Student: The target is a DUF7673 domain-containing protein from Thioalkalivibrio, and the binder is a nanobody.

Target sequence: MPRIATVDADQALDRLLDVALNHSGQARSVRRVLLACYNAPEWPLDLSDLRGLDPDLQASALTAIGLFMEGSDLYKHRPEAPWQAIWDLACQETEDGDRTR

Starting design: EVQLVESGGGLVQPGGSLRLSCAASGRTFPIWALAWYRQAPGKGRELVAGIRIFDVTTYADSVKGRFTISRDNAKNTLYLQMNSLRPEDTAVYYCAALTLRDRVGNTLPAEDMSYWGQGTLVTVSS

Backbone model:
Amino acid sequence: MPRIATVDADQALDRLLDVALNHSGQARSVRRVLLACYNAPEWPLDLSDLRGLDPDLQASALTAIGLFMEGSDLYKHRPEAPWQAIWDLACQETEDGDRTR
Amino acid sequence: EVQLVESGGGLVQPGGSLRLSCAASGRTFPIWALAWYRQAPGKGRELVAGIRIFDVTTYADSVKGRFTISRDNAKNTLYLQMNSLRPEDTAVYYCAALTLRDRVGNTLPAEDMSYWGQGTLVTVSS
């Protein structure tokens, strides 16, 4: 059975946040991971988004999910990060999808 | 549509405590803020407390240190813990939600709120 490595919690958060405001498919998936870890019922995570991530982002995402499962509020550990901007981008993506329906 | 249903109101003596709950239901979409407003007889609705995305809170000066707003995302429920209640806290308390589509800036004016609950009466009296 192949194993997927995880990484240090600080390293994982820093890596995800470094990508989160980019305008790429991987950044879109990273934003969804972070927002699921904030408010999972509002931001349900699609596992297929994780398969498109580079391996280091996959490891970071798995670490973030593990921290969330343990009860951590990731945004409180990085209060200086641009959480509102991340939220705004993800909401814009959702509205663009709704507009095409 | 989002439905908001308040509960926990009632009659309490001055100095007492109440905990209000607001259950949200219906279609899930991005909610930028949740808030408690109150309306005393003969007055307009006033903001009591708000909680924005990532737990950024704000309080009316008249309730700071006595009231605590919180939310439980898993239960889609907003709370207001009211301690050290005073007769001037007597009002109908309303739960309100502000969506991304209706947000203007970072404030919580009543006229911008997207959804309102029906209200729960809090009476603080001897």

How does this design sit?

Tutor: Every structure and outcome here reflects a computed view of the interface, not an experiment. Residues are numbered sequentially along each chain, without an antibody scheme.

In the binder's CDR2, Phe54 nestles among target Leu35, Tyr38, Tyr75, Trp83 and Trp87, while Asp55 engages target Tyr75 and Lys76. Target Trp87 also meets binder Ile53, Pro30 and Trp32 from CDR1, and Leu100 from CDR3. Binder Arg103 forms a salt bridge with target Asp88.

Student: The first round changes binder Phe54 to Tyr and Arg101 to Lys. What happens?

Tutor: The pair is predicted to be very damaging. Phe54 occupied a largely hydrophobic pocket, while Arg101 only grazed target Glu95. The variant cannot be placed reliably. Burying tyrosine's hydroxyl may be costly, though neither edit is isolated.

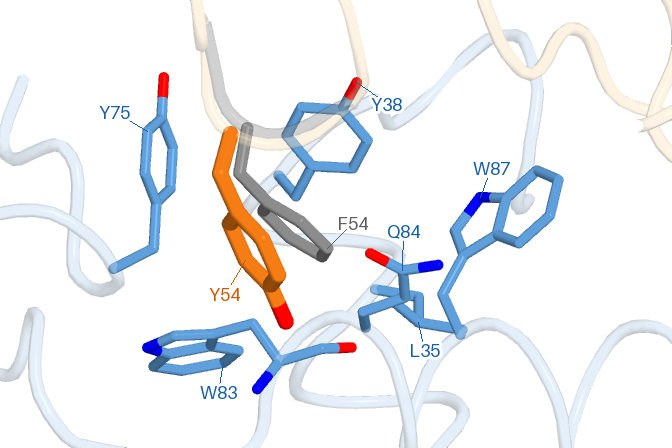
Phe54 to Tyr is overlaid on the earlier pose near target Tyr38, Tyr75 and Trp83, with the old side chain gray, the new one orange and target residues blue. These views use one predicted model apiece and draw its polar contacts as dashes; a bond that most other predictions lack is treated as absent in the text.

Student: What about Phe29 to Lys, Phe54 to Met and Leu100 to Phe?

Tutor: The modelled interface deteriorates sharply, leaving no dependable pose. Phe29 only brushed target Glu42, and Leu100 lay against target Trp87 and Cys91. Flexible methionine may replace the flat Phe54 ring poorly, but any of the edits could contribute.

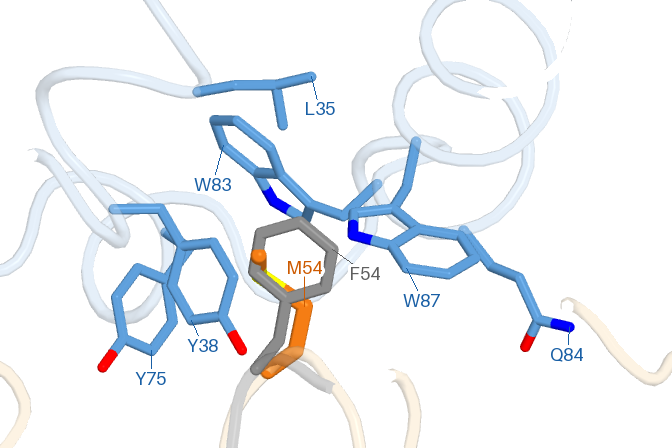
Phe54 to Met is overlaid on the earlier pose among target Leu35, Tyr38 and Trp87.

Student: And Phe54 to Leu with Leu100 to Tyr?

Tutor: That is far inferior by the score. Both original residues touched target Trp87, and the new contacts are uncertain. Hydrophobicity alone may not satisfy the Phe54 pocket, though Tyr100 could also be responsible.

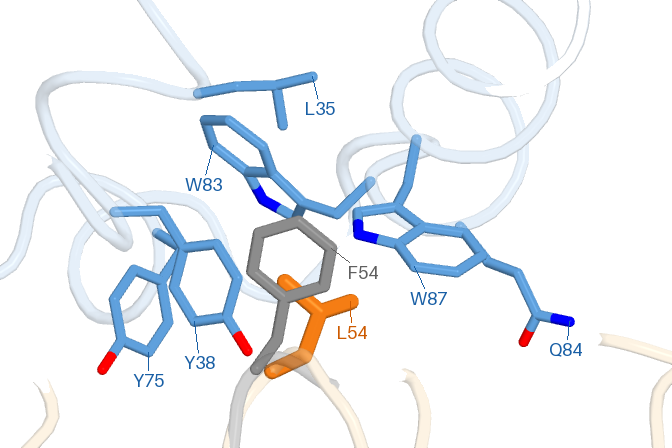
Phe54 to Leu is shown on the earlier pose beside target Tyr75, Trp83 and Trp87.

Student: How do Ile31 to Tyr and Trp32 to Met fare?

Tutor: They are predicted to be strongly deleterious. The Ile31 backbone hydrogen-bonded to target Glu42, and Trp32 rested on target Trp87. With no credible pose for the variant, crowding at 31 and the lost ring at 32 are only possible explanations.

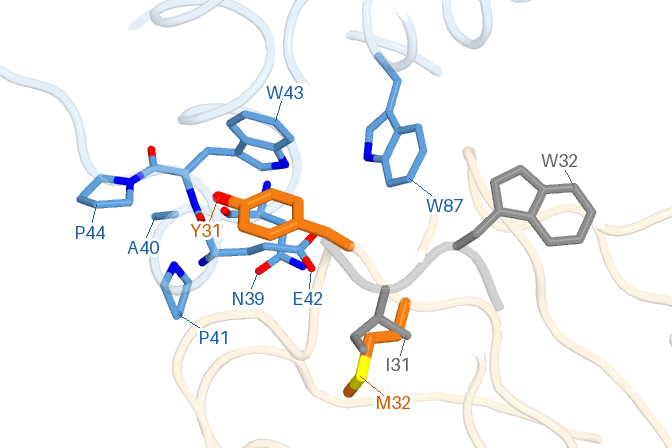
Ile31 to Tyr and Trp32 to Met are overlaid on the earlier pose near target Glu42, Trp43 and Trp87.

Student: What does Pro30 to Gly do alone?

Tutor: The modelled interface improves, making this the best design so far. Proline lay against target Trp43, Trp87 and Cys91. Glycine instead makes a backbone hydrogen bond to target Glu42, replacing the one from binder Ile31, and binder Phe29 now settles against target Glu42, Trp43 and Cys91. Removing proline's rigid ring probably lets the loop rearrange.

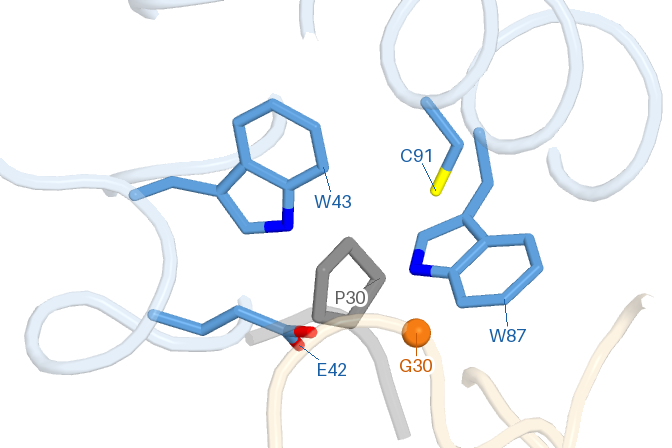
Pro30 to Gly is shown with target Glu42, Trp43, Trp87 and Cys91.

Student: With Gly30 carried forward, what about Phe54 to Val?

Tutor: This single edit is predicted to be severely damaging, and the binder has no convincing placement. Here position 54 is isolated as the cause. Short, branched valine probably cannot span the aromatic pocket that phenylalanine filled.

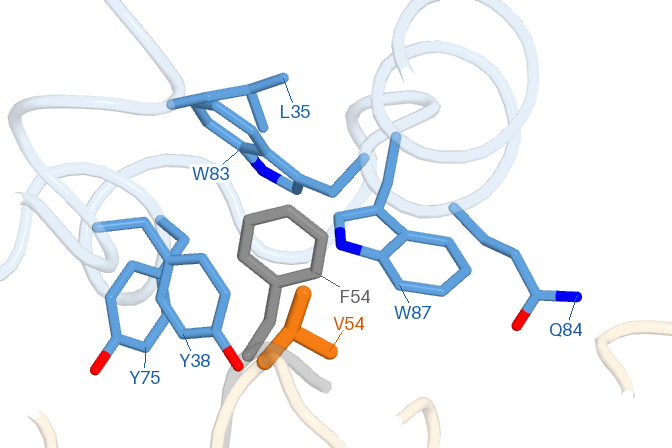
Phe54 to Val is overlaid on the earlier pose among target Tyr38, Tyr75 and Trp83.

Student: And Trp32 to Leu?

Tutor: It is inferior by the score. Leucine still touches target Trp87 but loses tryptophan's hydrogen bond to target Gln84. Binder Ile53 gains contact with target Tyr38, and binder Asp55 a salt bridge with target Lys76, without making up the difference. The lost bond or the lost aromatic face may matter.

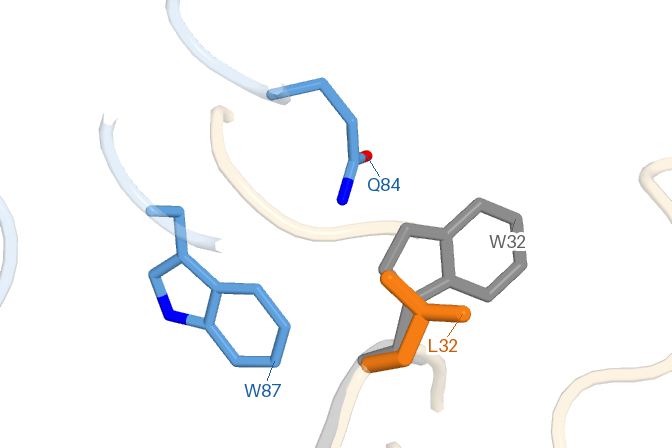
Trp32 to Leu appears beside target Gln84 and Trp87.

Student: The next round combines Trp32 to Phe, Leu100 to Glu and Arg103 to Lys. What follows?

Tutor: The modelled interface deteriorates greatly, and its geometry becomes unreliable. Trp32 and Leu100 both leaned on target Trp87, while Arg103 by now only skimmed target Gln84 and Asp88. Glutamate is a plausible culprit, bringing negative charge to a hydrophobic patch with acidic neighbours, but it is not tested alone.

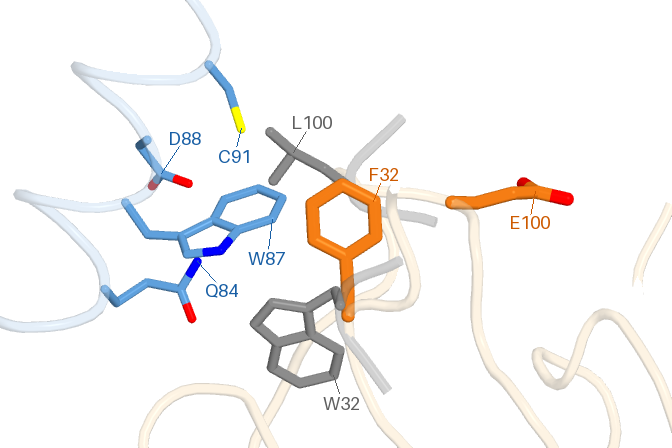
Trp32 to Phe and Leu100 to Glu are shown with target Gln84, Trp87, Asp88 and Cys91.

Student: What of Ile31 to Leu, Ile53 to Met and Arg103 to Asn?

Tutor: Together they are predicted to be highly deleterious. Ile31 and Arg103 made only glancing contact, whereas Ile53 sat against target Gln84 and Trp87. That casts suspicion on Met53, though no trustworthy pose exists to check.

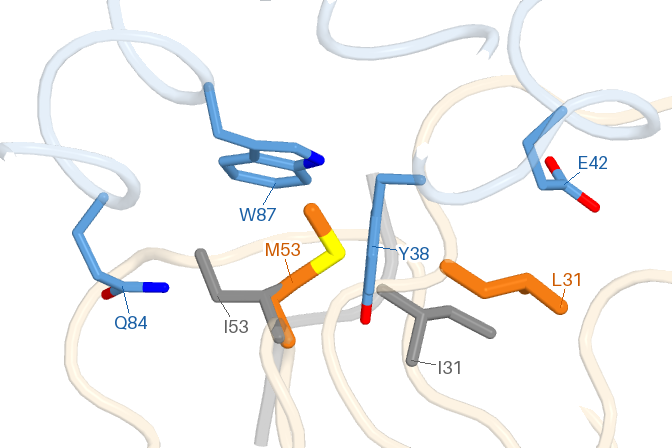
Ile53 to Met and Ile31 to Leu appear with target Tyr38, Glu42, Gln84 and Trp87.

Student: How about Trp32 to Phe with Leu100 to Trp?

Tutor: This pair is predicted to be beneficial, and both edits join Gly30 in the best design so far. Phe32 gives up the hydrogen bond to target Gln84 but lies against that residue and Trp87. Where Leu100 met target Trp87, Trp100 also reaches Cys91, Gln92 and Glu95. Binder Asn106 gains a hydrogen bond to target Gln84. Broader coverage of the helix may explain the gain, though the credit is shared.

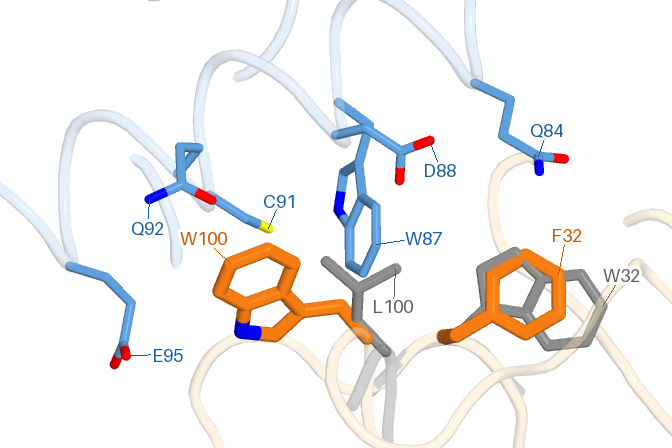
Leu100 to Trp and Trp32 to Phe are shown along target Gln84, Trp87, Cys91, Gln92 and Glu95.

Student: From there, what do Phe54 to Trp and Arg101 to Asp give?

Tutor: A far inferior design by the score, with no settled pose. Tryptophan may be too bulky for the Phe54 pocket. Also, Arg101 had come to form a salt bridge with target Glu95, albeit near target Arg99, and aspartate could repel that glutamate.

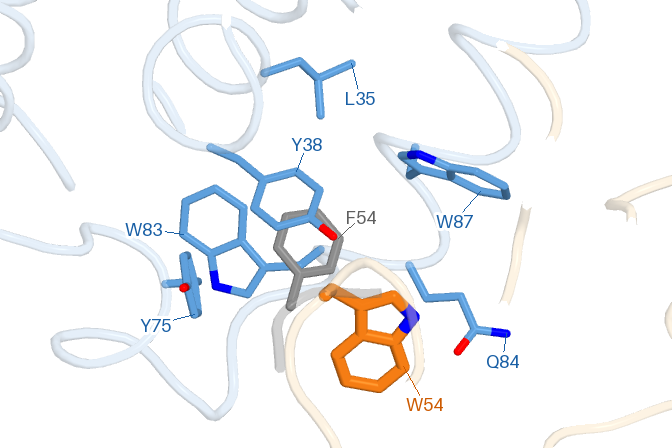
Phe54 to Trp is overlaid on the earlier pose among target Leu35, Tyr38 and Trp83.

Student: And Ile31 to Gln, Phe32 to Trp and Asp55 to Thr?

Tutor: The combination is predicted to be very damaging, and the new contacts cannot be read. Ile31 hardly met the target, Phe32 covered target Gln84 and Trp87, and Asp55 hydrogen-bonded to target Tyr75. Threonine might lose that bond, or Trp32 might fit less well now that binder Trp100 is present.

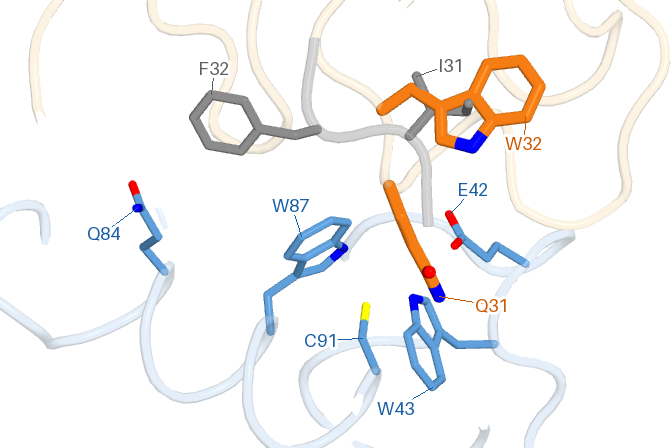
Ile31 to Gln and Phe32 to Trp are shown on the earlier pose near target Glu42, Gln84 and Trp87.

Student: What happens with Phe29 to Ile, Gly30 to Leu and Asp112 to Glu?

Tutor: They are predicted to be about neutral and are not kept. Ile29 loses phenylalanine's contacts with target Trp43, Cys91 and Thr94, but Leu30 picks them up and retains the backbone bond to target Glu42. One position seems to compensate for its neighbour. Binder residue 112 has no lasting target contact in either form.

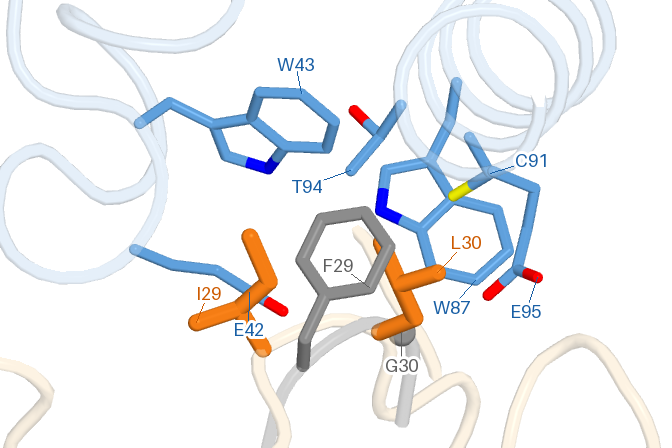
Gly30 to Leu and Phe29 to Ile appear with target Glu42, Trp43, Cys91 and Thr94.

Student: And Gly30 to Leu with Val56 to Thr and Trp100 to Thr?

Tutor: Here the modelled interface deteriorates badly. Leu30 again takes over contacts from binder residue 29, and residue 56 makes no consistent contact before or after. Thr100, however, loses tryptophan's hold on target Trp87, Cys91, Gln92 and Glu95. Since Leu30 was tolerated in the previous round, that loss is the likeliest cause.

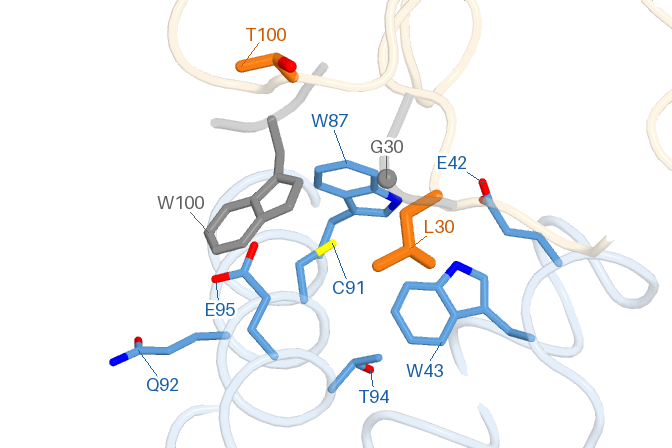
Gly30 to Leu and Trp100 to Thr are shown with target Trp43, Trp87, Cys91 and Gln92.

Student: What about Asp55 to Ile and Arg103 to Lys?

Tutor: By the score, this is greatly inferior, and no reliable pose emerges. Asp55 hydrogen-bonded to target Tyr75 despite lying near target Asp73, and Arg103 paired with target Asp88. Isoleucine's side chain cannot make that hydrogen bond, while lysine keeps the charge but alters its reach. Either could matter.

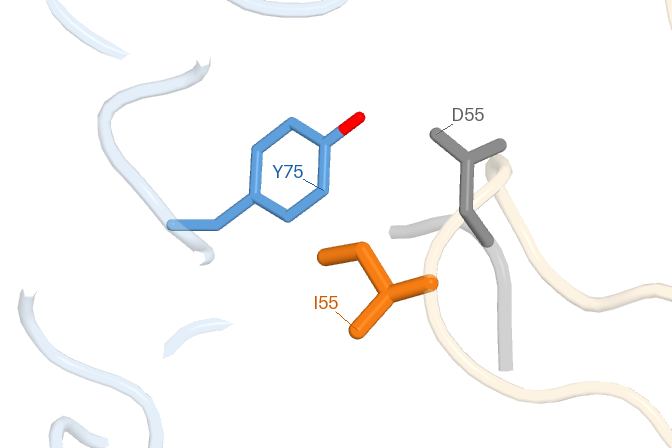
Asp55 to Ile is overlaid on the earlier pose beside target Tyr75.

Student: How do Phe29 to Arg, Gly30 to Tyr and Thr99 to Tyr fare?

Tutor: They are predicted to be advantageous, and all are kept. Arg29 stays against target Glu42 and Trp43 and hydrogen-bonds to Glu42, as binder Thr28 now does. Tyr30 trades glycine's bond to that glutamate for contact with target Cys91 and Glu95, bonding to the latter's backbone. Binder Tyr99 hydrogen-bonds to target Glu95, where threonine had no regular contact.

Binder Trp100 shifts its packing from target Glu95 to Asp88, and binder Asn106 loses its bond to target Gln84. Hydrogen-bond donors plausibly suit this acidic edge, but no single edit can take the credit.

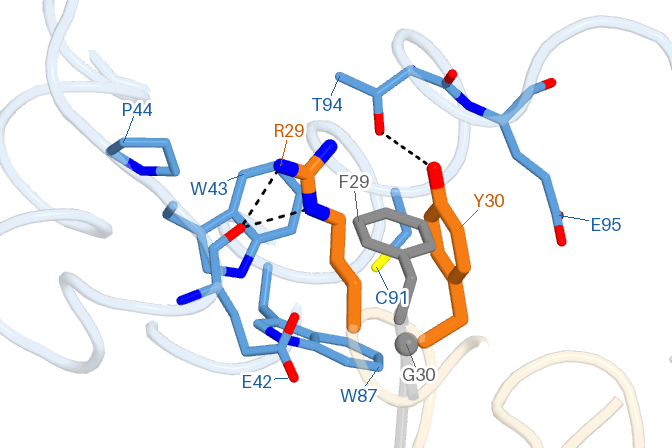
Phe29 to Arg and Gly30 to Tyr appear with target Glu42, Trp43, Cys91 and Glu95.

Student: Which design is best overall?

Tutor: That one, which is far superior to the start by the score. It carries Arg29, Tyr30, Phe32, Tyr99 and Trp100.

Final design: EVQLVESGGGLVQPGGSLRLSCAASGRTRYIFALAWYRQAPGKGRELVAGIRIFDVTTYADSVKGRFTISRDNAKNTLYLQMNSLRPEDTAVYYCAALYWRDRVGNTLPAEDMSYWGQGTLVTVSS

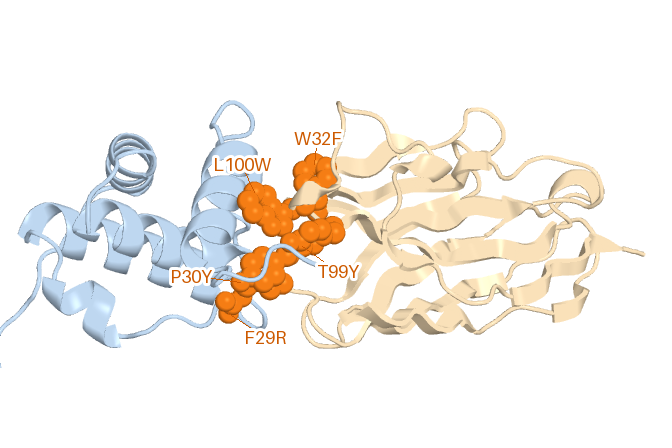
The whole final complex is shown with the target pale blue, the binder pale orange and side chains that differ from the start as orange spheres.

Student: So what does this target want from a binder?

Tutor: The predictions favor a hydrophobic core around target Trp87: binder Phe54 in the aromatic pocket, Ile53 and an aromatic residue at 32 beside target Gln84, and a broad ring such as Trp100 along the helix.

Around that core they favor polar partners. Binder Thr28 and Arg29 meet target Glu42, while binder Arg27, Tyr30, Tyr99 and Arg101 surround target Glu95. Binder Arg103 pairs with target Asp88, and binder Asp55 with target Tyr75.

They argue against replacing Phe54, since every variant that did so fared much worse, although only valine was tested alone. Leucine at 32 is also disfavored. More tentatively, because the edits came in groups, they suggest avoiding a small polar or acidic residue at 100 and leaving Ile53, Asp55, Arg101 and Arg103 in place.